# A minibinder against an SprT-like domain protein

## The starting interface

The target was an SprT-like domain-containing protein from the Patescibacteria group, and the binder was a 79-residue minibinder. All structures and binding outcomes here are predictions from modeled interfaces, not measurements.

Target sequence: MEISYFDQKVQAVCDQALKLIGLDKLKFRPMRRRNDRLNTKRGFVIGRTNLKTGLITIDIWTPKFRKPKAVASILRTLAHEAAHHQKPPYRSRFRGHLINRGHYPIFYRQVTRNIKKLKKDKILGSYFIK

Starting design: MKRREADIFQRPADGGVRLEVIATVDDEPPITVHVRADDLEAGLARSKQLLRSLGFTSAHVFRLDDATGTFKIERFPLL

Co-folded model of the target and the binder:
């Protein structure tokens, strides 16, 4: 299966971004191919992480027209998924049910810290300019 | 104002260097040019000349690490 230049670019960028935020044990892969179809009339996932394997996957193509996403958009998703490894989900009870809470204030502050690190980088920060 | 992104990939080569210069404007299909030179400095100079002629002001260089087969990314100003 042919790997496009954009797949190679995003692979290299995301690998370097993980090193910058101190998570070089994690791995990144594109979630979908360009020609994979999405049902955009229903909910769909654009980013995912496996907390056991350390694999983060992100759809690097736009949902409807499958064009290359802006690198900044991909990096923001990477910062979000990486934060799950820094501020992990926890279990809590809500109205008698055990729930798994993955998104909470401390987690979102970590996402902001990750993005700030990327923006400050002299190499990768350029992707966030305009 | 148009969004311009330029990437220069160092590719494996037998002697000298081979660079893949990829220039993208907005959603248009990328322009791809292959550059060969005796060394990286010469190849980058030729790539810079080309990209400036197309209106680009900076690029990212993806240097190939032969030992690992991975890329190191550097910012390459064109002005």
């Amino acid at each position: 299966m042919e790997i496009s230049y954009f797949d190679q670019k995003v692979q290299a960028v995301c690998d370097q971004a993980l090193k910058l935020i101190g998570l070089d044990k994690l791995k990144f892969r594109p979630m979908r191919r360009r020609n994979d179809r999405l049902n955009t009339k229903r909910g769909f996932v654009i980013g995912r992480t496996n907390l056991k394997t350390g694999l983060i996957t992100i759809d690097i193509w736009t949902p409807k027209f499958r064009k290359p996403k802006a690198v900044a958009s991909i990096l923001r998703t990477l910062a979000h998924e990486a934060a799950h490894h820094q501020k992990p989900p926890y279990r809590s009870r809500f109205r008698g049910h055990l729930i798994n809470r993955g998104h909470y204030p401390i987690f979102y502050r970590q996402v902001t810290r990750n993005i700030k690190k990327l923006k400050k980088d002299k190499i990768l920060g350029s992707y966030f300019i305009k | 104002m148009k969004r311009r992104e330029a990437d220069i990939f160092q590719r494996p080569a037998d002697g000298g260097v081979r660079l893949e210069v990829i220039a993208t404007v907005d959603d248009e299909p990328p322009i791809t040019v292959h550059v060969r030179a005796d060394d990286l400095e010469a190849g980058l100079a030729r790539s810079k000349q080309l990209l400036r002629s197309l209106g680009f002001t900076s690029a990212h260089v993806f240097r190939l690490d032969d030992a690992t087969g991975t890329f190191k990314i550097e910012r390459f100003p064109l002005l």

The binder laid its sheet across the target's N-terminal helix and a patch near its C-terminus. Binder E5 and D7 formed salt bridges with target K9, while binder F9, I22, F62 and I73 lay along the helix. On the patch, binder H60 hydrogen-bonded to target S126, Y127 and the I123 backbone.

Each mutant was made from the best design so far, and its swaps were kept only if it ranked better.

## The sheet along the target helix

The first mutant was D7V/E74Y. D7 had paired with target K9, and E74 had only grazed target I123. The mutant ranked worse than the start. V7 hardly reached target K9, Y74 stayed peripheral, and binder H60 lost its backbone hydrogen bond. Removing the charge beside the lysine was a plausible cost.

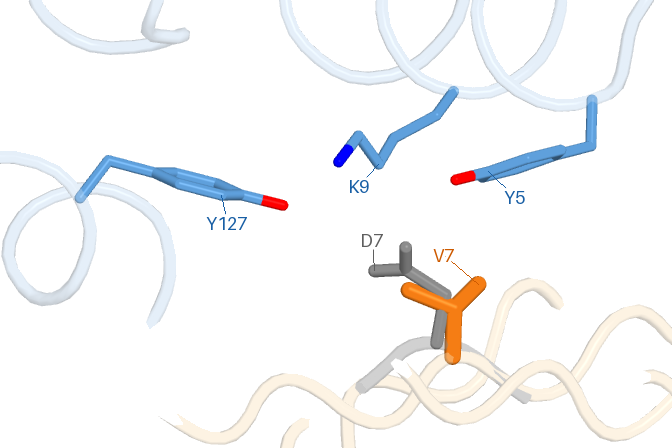
D7V near target Y5, K9 and Y127, with the old side chain gray, the new one orange and target residues blue. Here and below, any dashes link polar atoms that lie close in one sampled model; the text counts only contacts that most of the models share.

K72V/I73W changed a lysine with no steady partner and an isoleucine resting against target A12, V13, Q16 and I123. It was predicted to impair binding severely. No reliable binding mode emerged, perhaps because tryptophan was too bulky for that site.

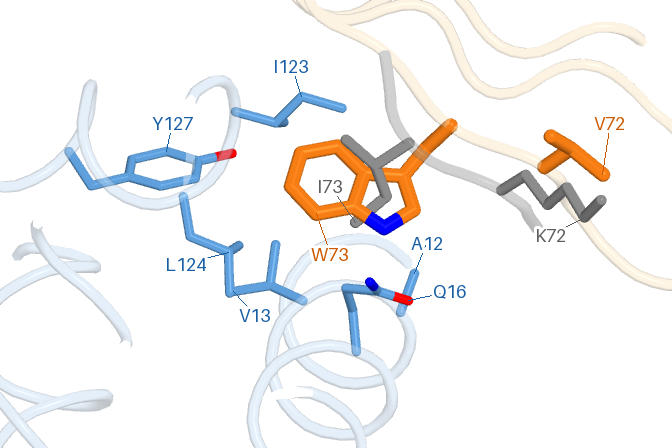
I73W and K72V with target A12, V13, Q16 and I123.

In D7A/K72L, the aspartate bridging to target K9 was replaced along with the unengaged K72. This mutant ranked far worse and could not be placed with confidence. Alanine cannot form the salt bridge, though the second swap may also have mattered.

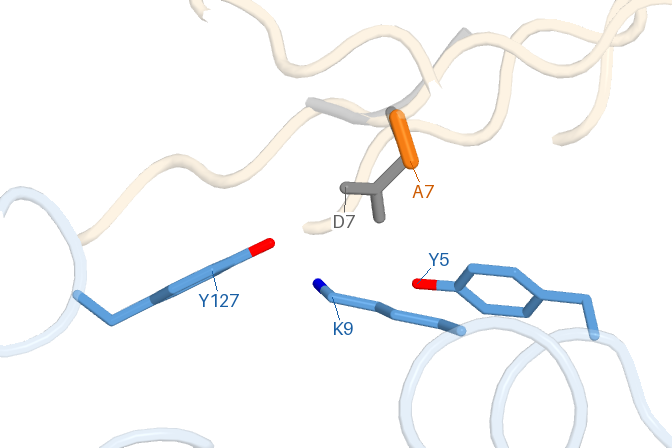
D7A, laid onto the earlier pose, beside target Y5, K9 and Y127.

F9M/I22V/R75L altered residues that had touched target K9, Y5 and S126, respectively. It was predicted to improve binding and became the best design so far. M9 spread across target Y5, Q8 and K9, V22 still met target Y5, and L75 settled against target I123. Flexible methionine may have followed the helix more closely, and leucine offered a nonpolar match for isoleucine, but no swap was tested alone.

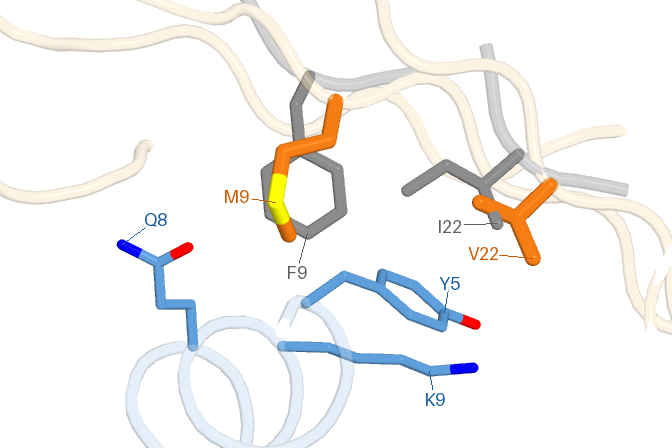
F9M and I22V with target Y5, Q8 and K9.

## Strand 4 and its neighbors

R3V/H60V/I73Y replaced an arginine that skimmed target K69 and A70, the histidine bonded to the C-terminal patch, and an isoleucine on target A12, V13 and I123. It underperformed badly in silico. V3 had no steady partner and V60 scarcely met target I123, although Y73 reached further, to target Q16 and L124. The lost histidine hydrogen bonds may have outweighed the added contact.

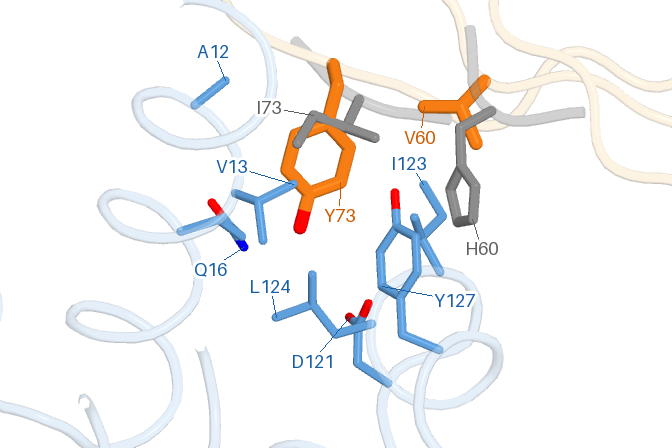
I73Y and H60V with target A12, V13, Q16, I123, L124 and Y127.

M9V/H60F/F62Y changed the same histidine, the methionine over target Y5, Q8 and K9, and the ring against target K9, A12 and V13. The mutant was expected to be a much weaker binder. Its placement was uncertain, so contacts gave no explanation, though phenylalanine lacks histidine's hydrogen-bonding nitrogens.

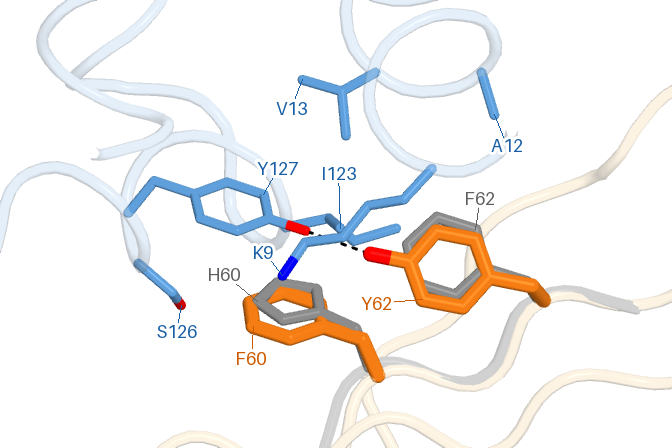
F62Y and H60F with target K9, A12, V13, I123, S126 and Y127.

Before E5Y/H60F/L75M, E5 had paired with target K9, H60 had bonded to the patch, and L75 had touched target I123. The combination was predicted to be highly damaging. Binder Y5 found no lasting contact, M75 shifted to target S126, and F60 lay against target I123 and Y127 without hydrogen bonds. Ring packing apparently could not replace the lost polar interactions.

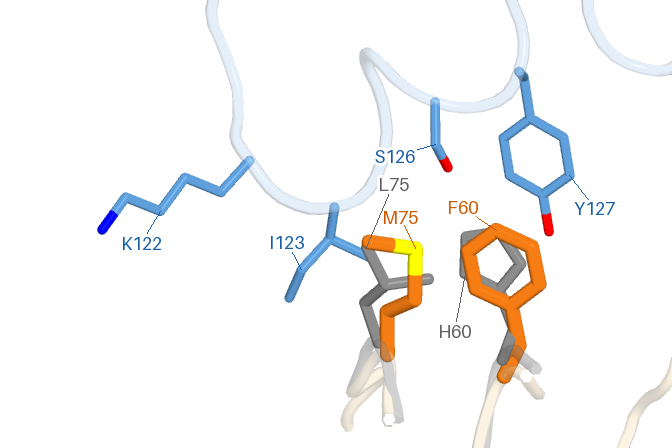
H60F and L75M with target K122, I123, S126 and Y127.

D7Y/M9I/I73V swapped two strand 1 residues that both touched target Y5 and K9, plus the isoleucine on target A12, V13 and I123. It ranked far below the best design so far, with no dependable pose. Lost charge at position 7, a branched residue at 9 and shorter reach at 73 could each have contributed.

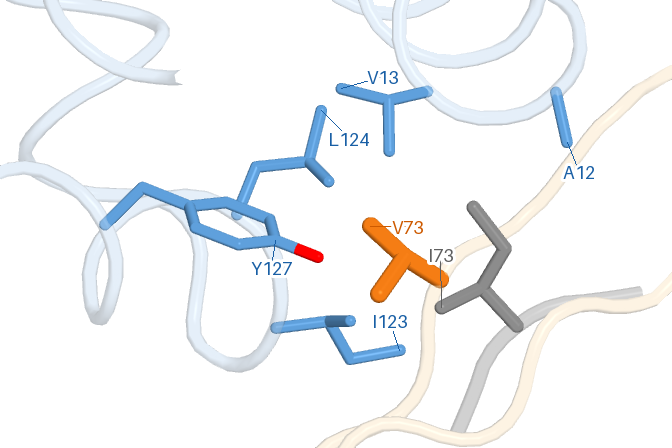
I73V, laid onto the earlier pose, near target A12, V13 and I123.

## Around target Y5 and Q8

F71T/F76L replaced two strand 5 phenylalanines: F71 had leaned on target Q8, while F76 had no steady contact. The mutant outperformed its parent in silico, and both swaps were carried forward.

T71 hydrogen-bonded to target Q8 and touched target A12, while L76 remained unengaged. The backbone of binder Q10 also bonded to target Q8, and binder R11 gained a salt bridge to target E2 and a hydrogen bond to the target I3 backbone. In exchange, binder E5 lost its salt bridge and binder I73 left target A12 and V13. A small polar side chain probably suited the glutamine and let the nearby loop approach the target's N-terminus.

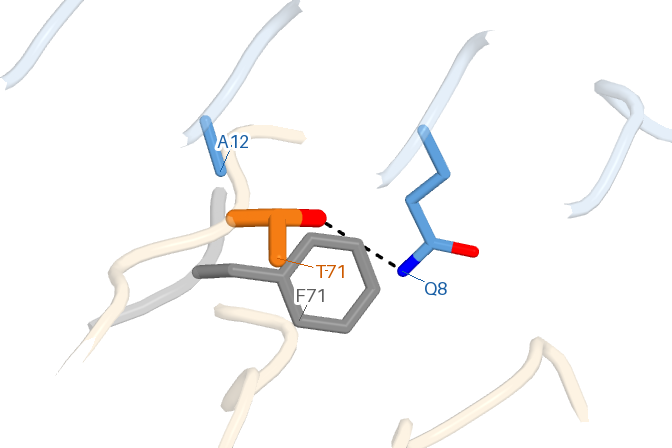
F71T with target Q8 and A12.

R11H/V22M changed the arginine that now engaged target E2, I3, Y5 and Q8, and the valine on target Y5. It was predicted to impair binding greatly, and no convincing complex formed. Histidine, shorter and mostly neutral, was unlikely to reproduce arginine's network.

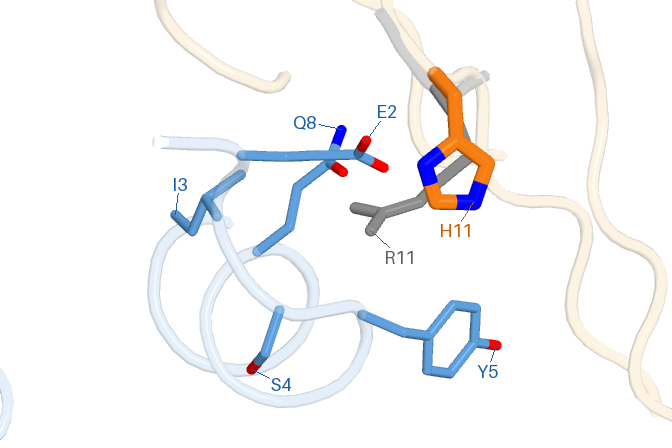
R11H, laid onto the earlier pose, with target E2, I3, Y5 and Q8.

M9L/V22L/F62L put leucine at positions that together covered target Y5, Q8, K9, A12 and V13. The mutant ranked far worse and had no trustworthy pose. All three sites stayed hydrophobic, which suggested that side-chain shape mattered as well.

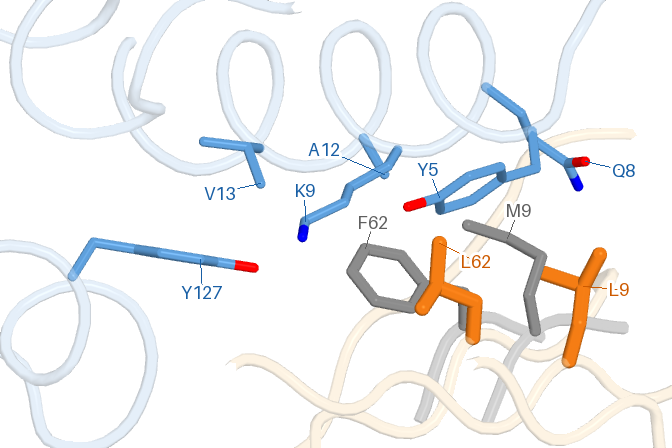
F62L and M9L with target Y5, Q8, K9, A12 and V13.

In T71H/I73S, the old threonine had bonded to target Q8 and the isoleucine had touched target Q16 and I123. A much weaker binder was predicted. The pose changed, leaving H71 without a steady partner and S73 against target F94. Losing both a polar and a nonpolar hold may have released strand 5.

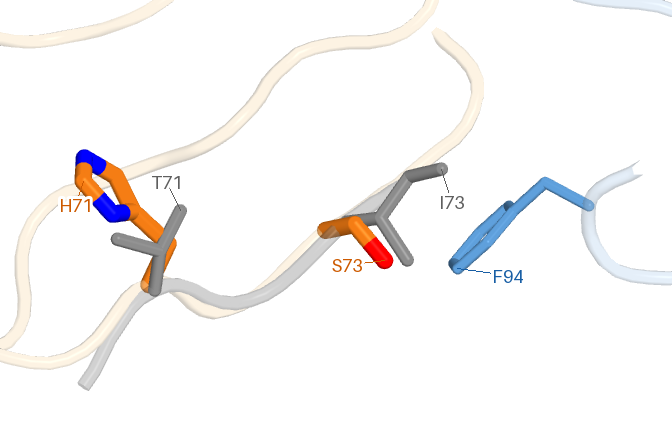
I73S and T71H near target F94, with the old binder laid onto the new pose.

V22I/L75R restored two starting residues at sites touching target Y5 and I123, respectively. It underperformed in silico. The binder sat differently, with I22 against target P89 and N100 and R75 unengaged. This hinted that V22, L75 or both helped favor the earlier site.

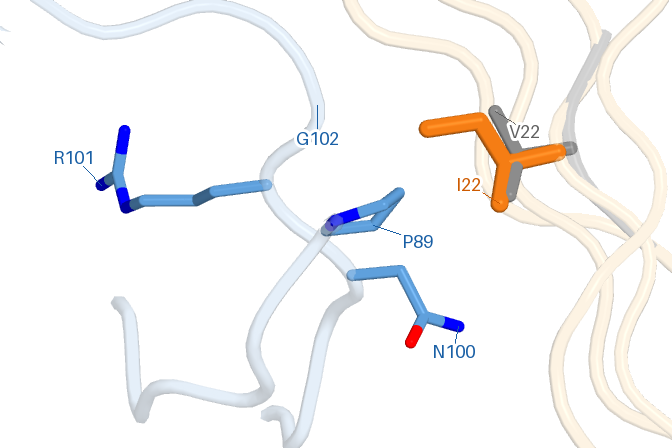
V22I near target P89 and N100, with the old binder laid onto the new pose.

## The binder's loops and sheet face

R3Q/D7Y/R18Y replaced three charged residues. R3 had hydrogen-bonded to the target I129 backbone, while D7 and R18 had formed salt bridges with target K9 and E2, respectively. The swaps were predicted to be very damaging. The binder's position was unresolved, plausibly because neither tyrosine could supply the missing charge.

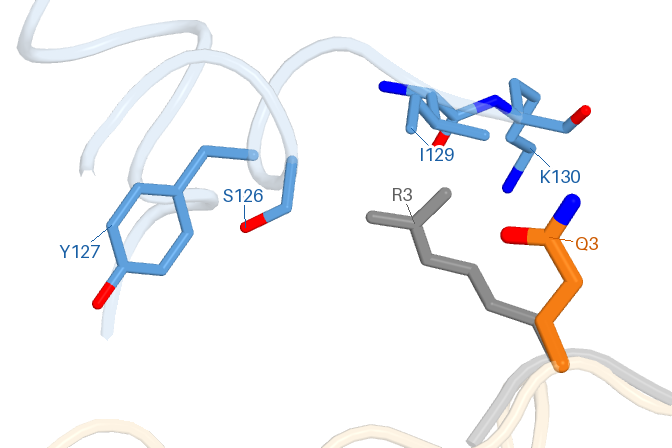
R3Q, laid onto the earlier pose, with target S126, Y127, I129 and K130.

M9F/T71F/L75R returned three positions to their starting residues. M9 and T71 had both met target Q8, and L75 had met target I123. The mutant ranked far worse. Neither phenylalanine held target Q8, and R75 only brushed the patch. Binder E5 and I73 regained earlier contacts, but binder Q10 and R11 lost their newer bonds, apparently a poor trade.

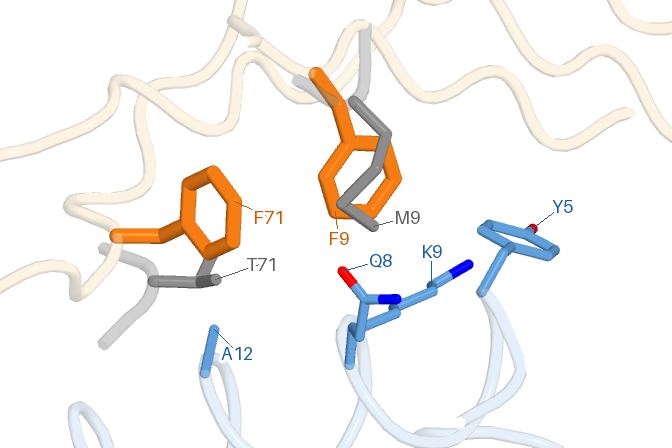
M9F and T71F with target Y5, Q8, K9 and A12.

D7M/V22I altered the aspartate bonded to target Y5 and K9 and the valine beside target Y5. It was expected to bind much more weakly. M7 still touched both target residues and I22 stayed on the tyrosine, but the salt bridge and hydrogen bond at position 7 were gone. Binder E5 paired with target K9 again, seemingly without making up for them.

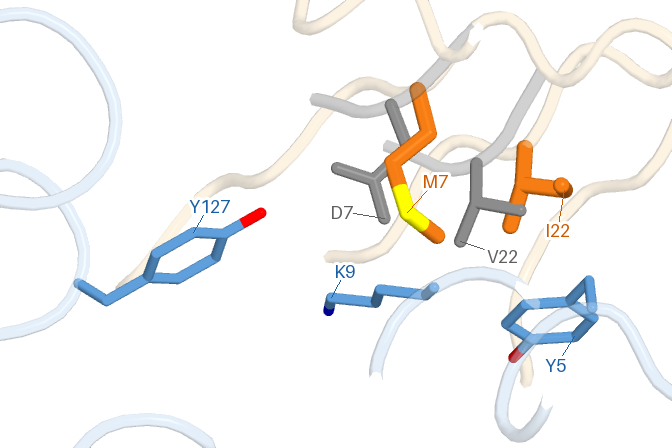
D7M and V22I with target Y5, K9 and Y127.

L54R/F62Y/T71I changed a helix residue with no steady target contact, the ring on target K9, A12 and V13, and the threonine bonded to target Q8. It underperformed by a wide margin in silico. R54 stayed unengaged, Y62 hydrogen-bonded to target Y127 but left target V13, and I71 touched target Q8 without bonding to it. The hydroxyl gained at 62 may have disturbed packing, while the one lost at 71 left the glutamine less well matched.

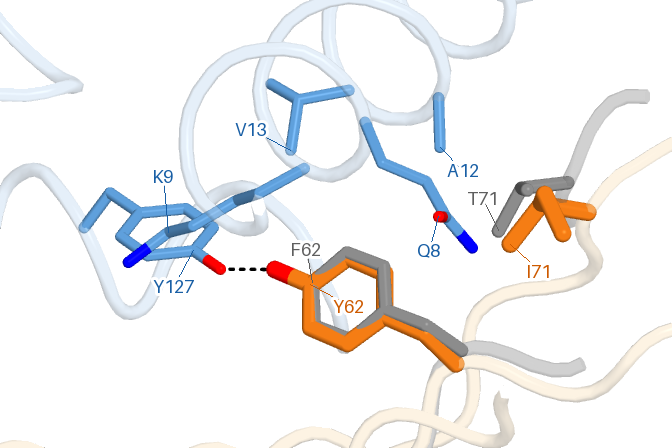
F62Y and T71I with target Q8, K9, A12, V13 and Y127.

M9F/R11Q/L75D replaced the methionine along the target helix, the arginine bridging to target E2, and the leucine on target I123. Binding was predicted to suffer heavily. The binder moved, bringing F9 to target N100 and Q11 to target H103, with D75 unpartnered. Glutamine's lack of charge and aspartate's poor match to a nonpolar surface probably disfavored the earlier pose.

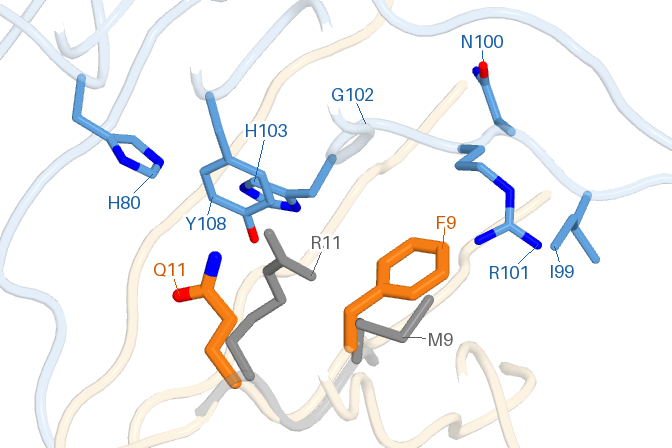
R11Q and M9F near target N100 and H103, with the old binder laid onto the new pose.

V22I/T71F enlarged the valine on target Y5 and the threonine on target Q8 and A12. It ranked worse. I22 kept its contact, but F71 made only glancing ones, and binder Q10 and R11 again lost their newer bonds. Those bonds had survived in D7M/V22I, so the ring at 71 was the likelier cause of their loss.

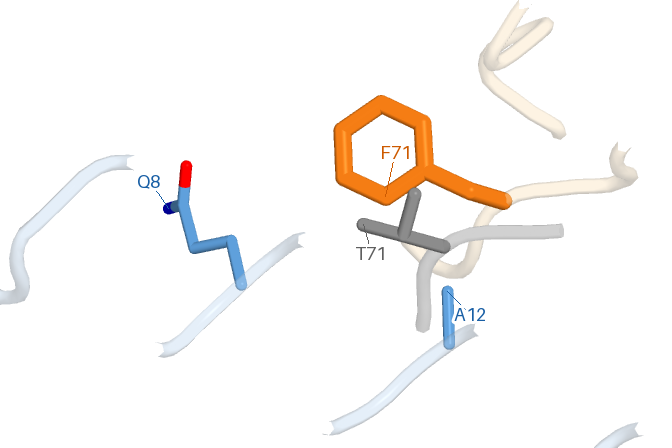
T71F with target Q8 and A12.

## The whole interface

The best design overall carried F9M/I22V/F71T/R75L/F76L. It ranked far better than the start, and its interface was predicted with confidence.

Final design: MKRREADIMQRPADGGVRLEVVATVDDEPPITVHVRADDLEAGLARSKQLLRSLGFTSAHVFRLDDATGTTKIELLPLL

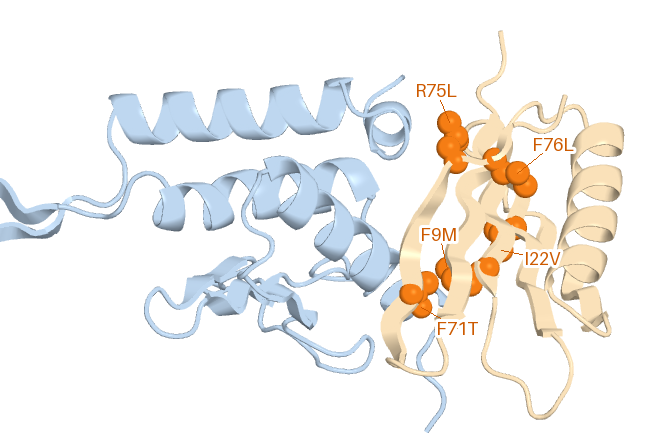
The final complex, with the target pale blue, the binder pale orange and side chains that differ from the start as orange spheres.

The predictions favored a closely fitted nonpolar face on the binder: flexible M9 and compact V22 against target Y5, F62 over target A12 and V13, and aliphatic I73 and L75 against target I123. They also favored specific polar partners: acidic D7 for target K9, small, hydroxyl-bearing T71 for target Q8, long, basic R11 and R18 for target E2, and H60 to hydrogen-bond with the C-terminal patch.

Because swaps always came in groups, these preferences are inferences. The changes to avoid, judging by the predictions, were removing the charge at binder position 7 or 11, making 60 nonpolar, replacing F62 or I73, and putting a ring in place of T71.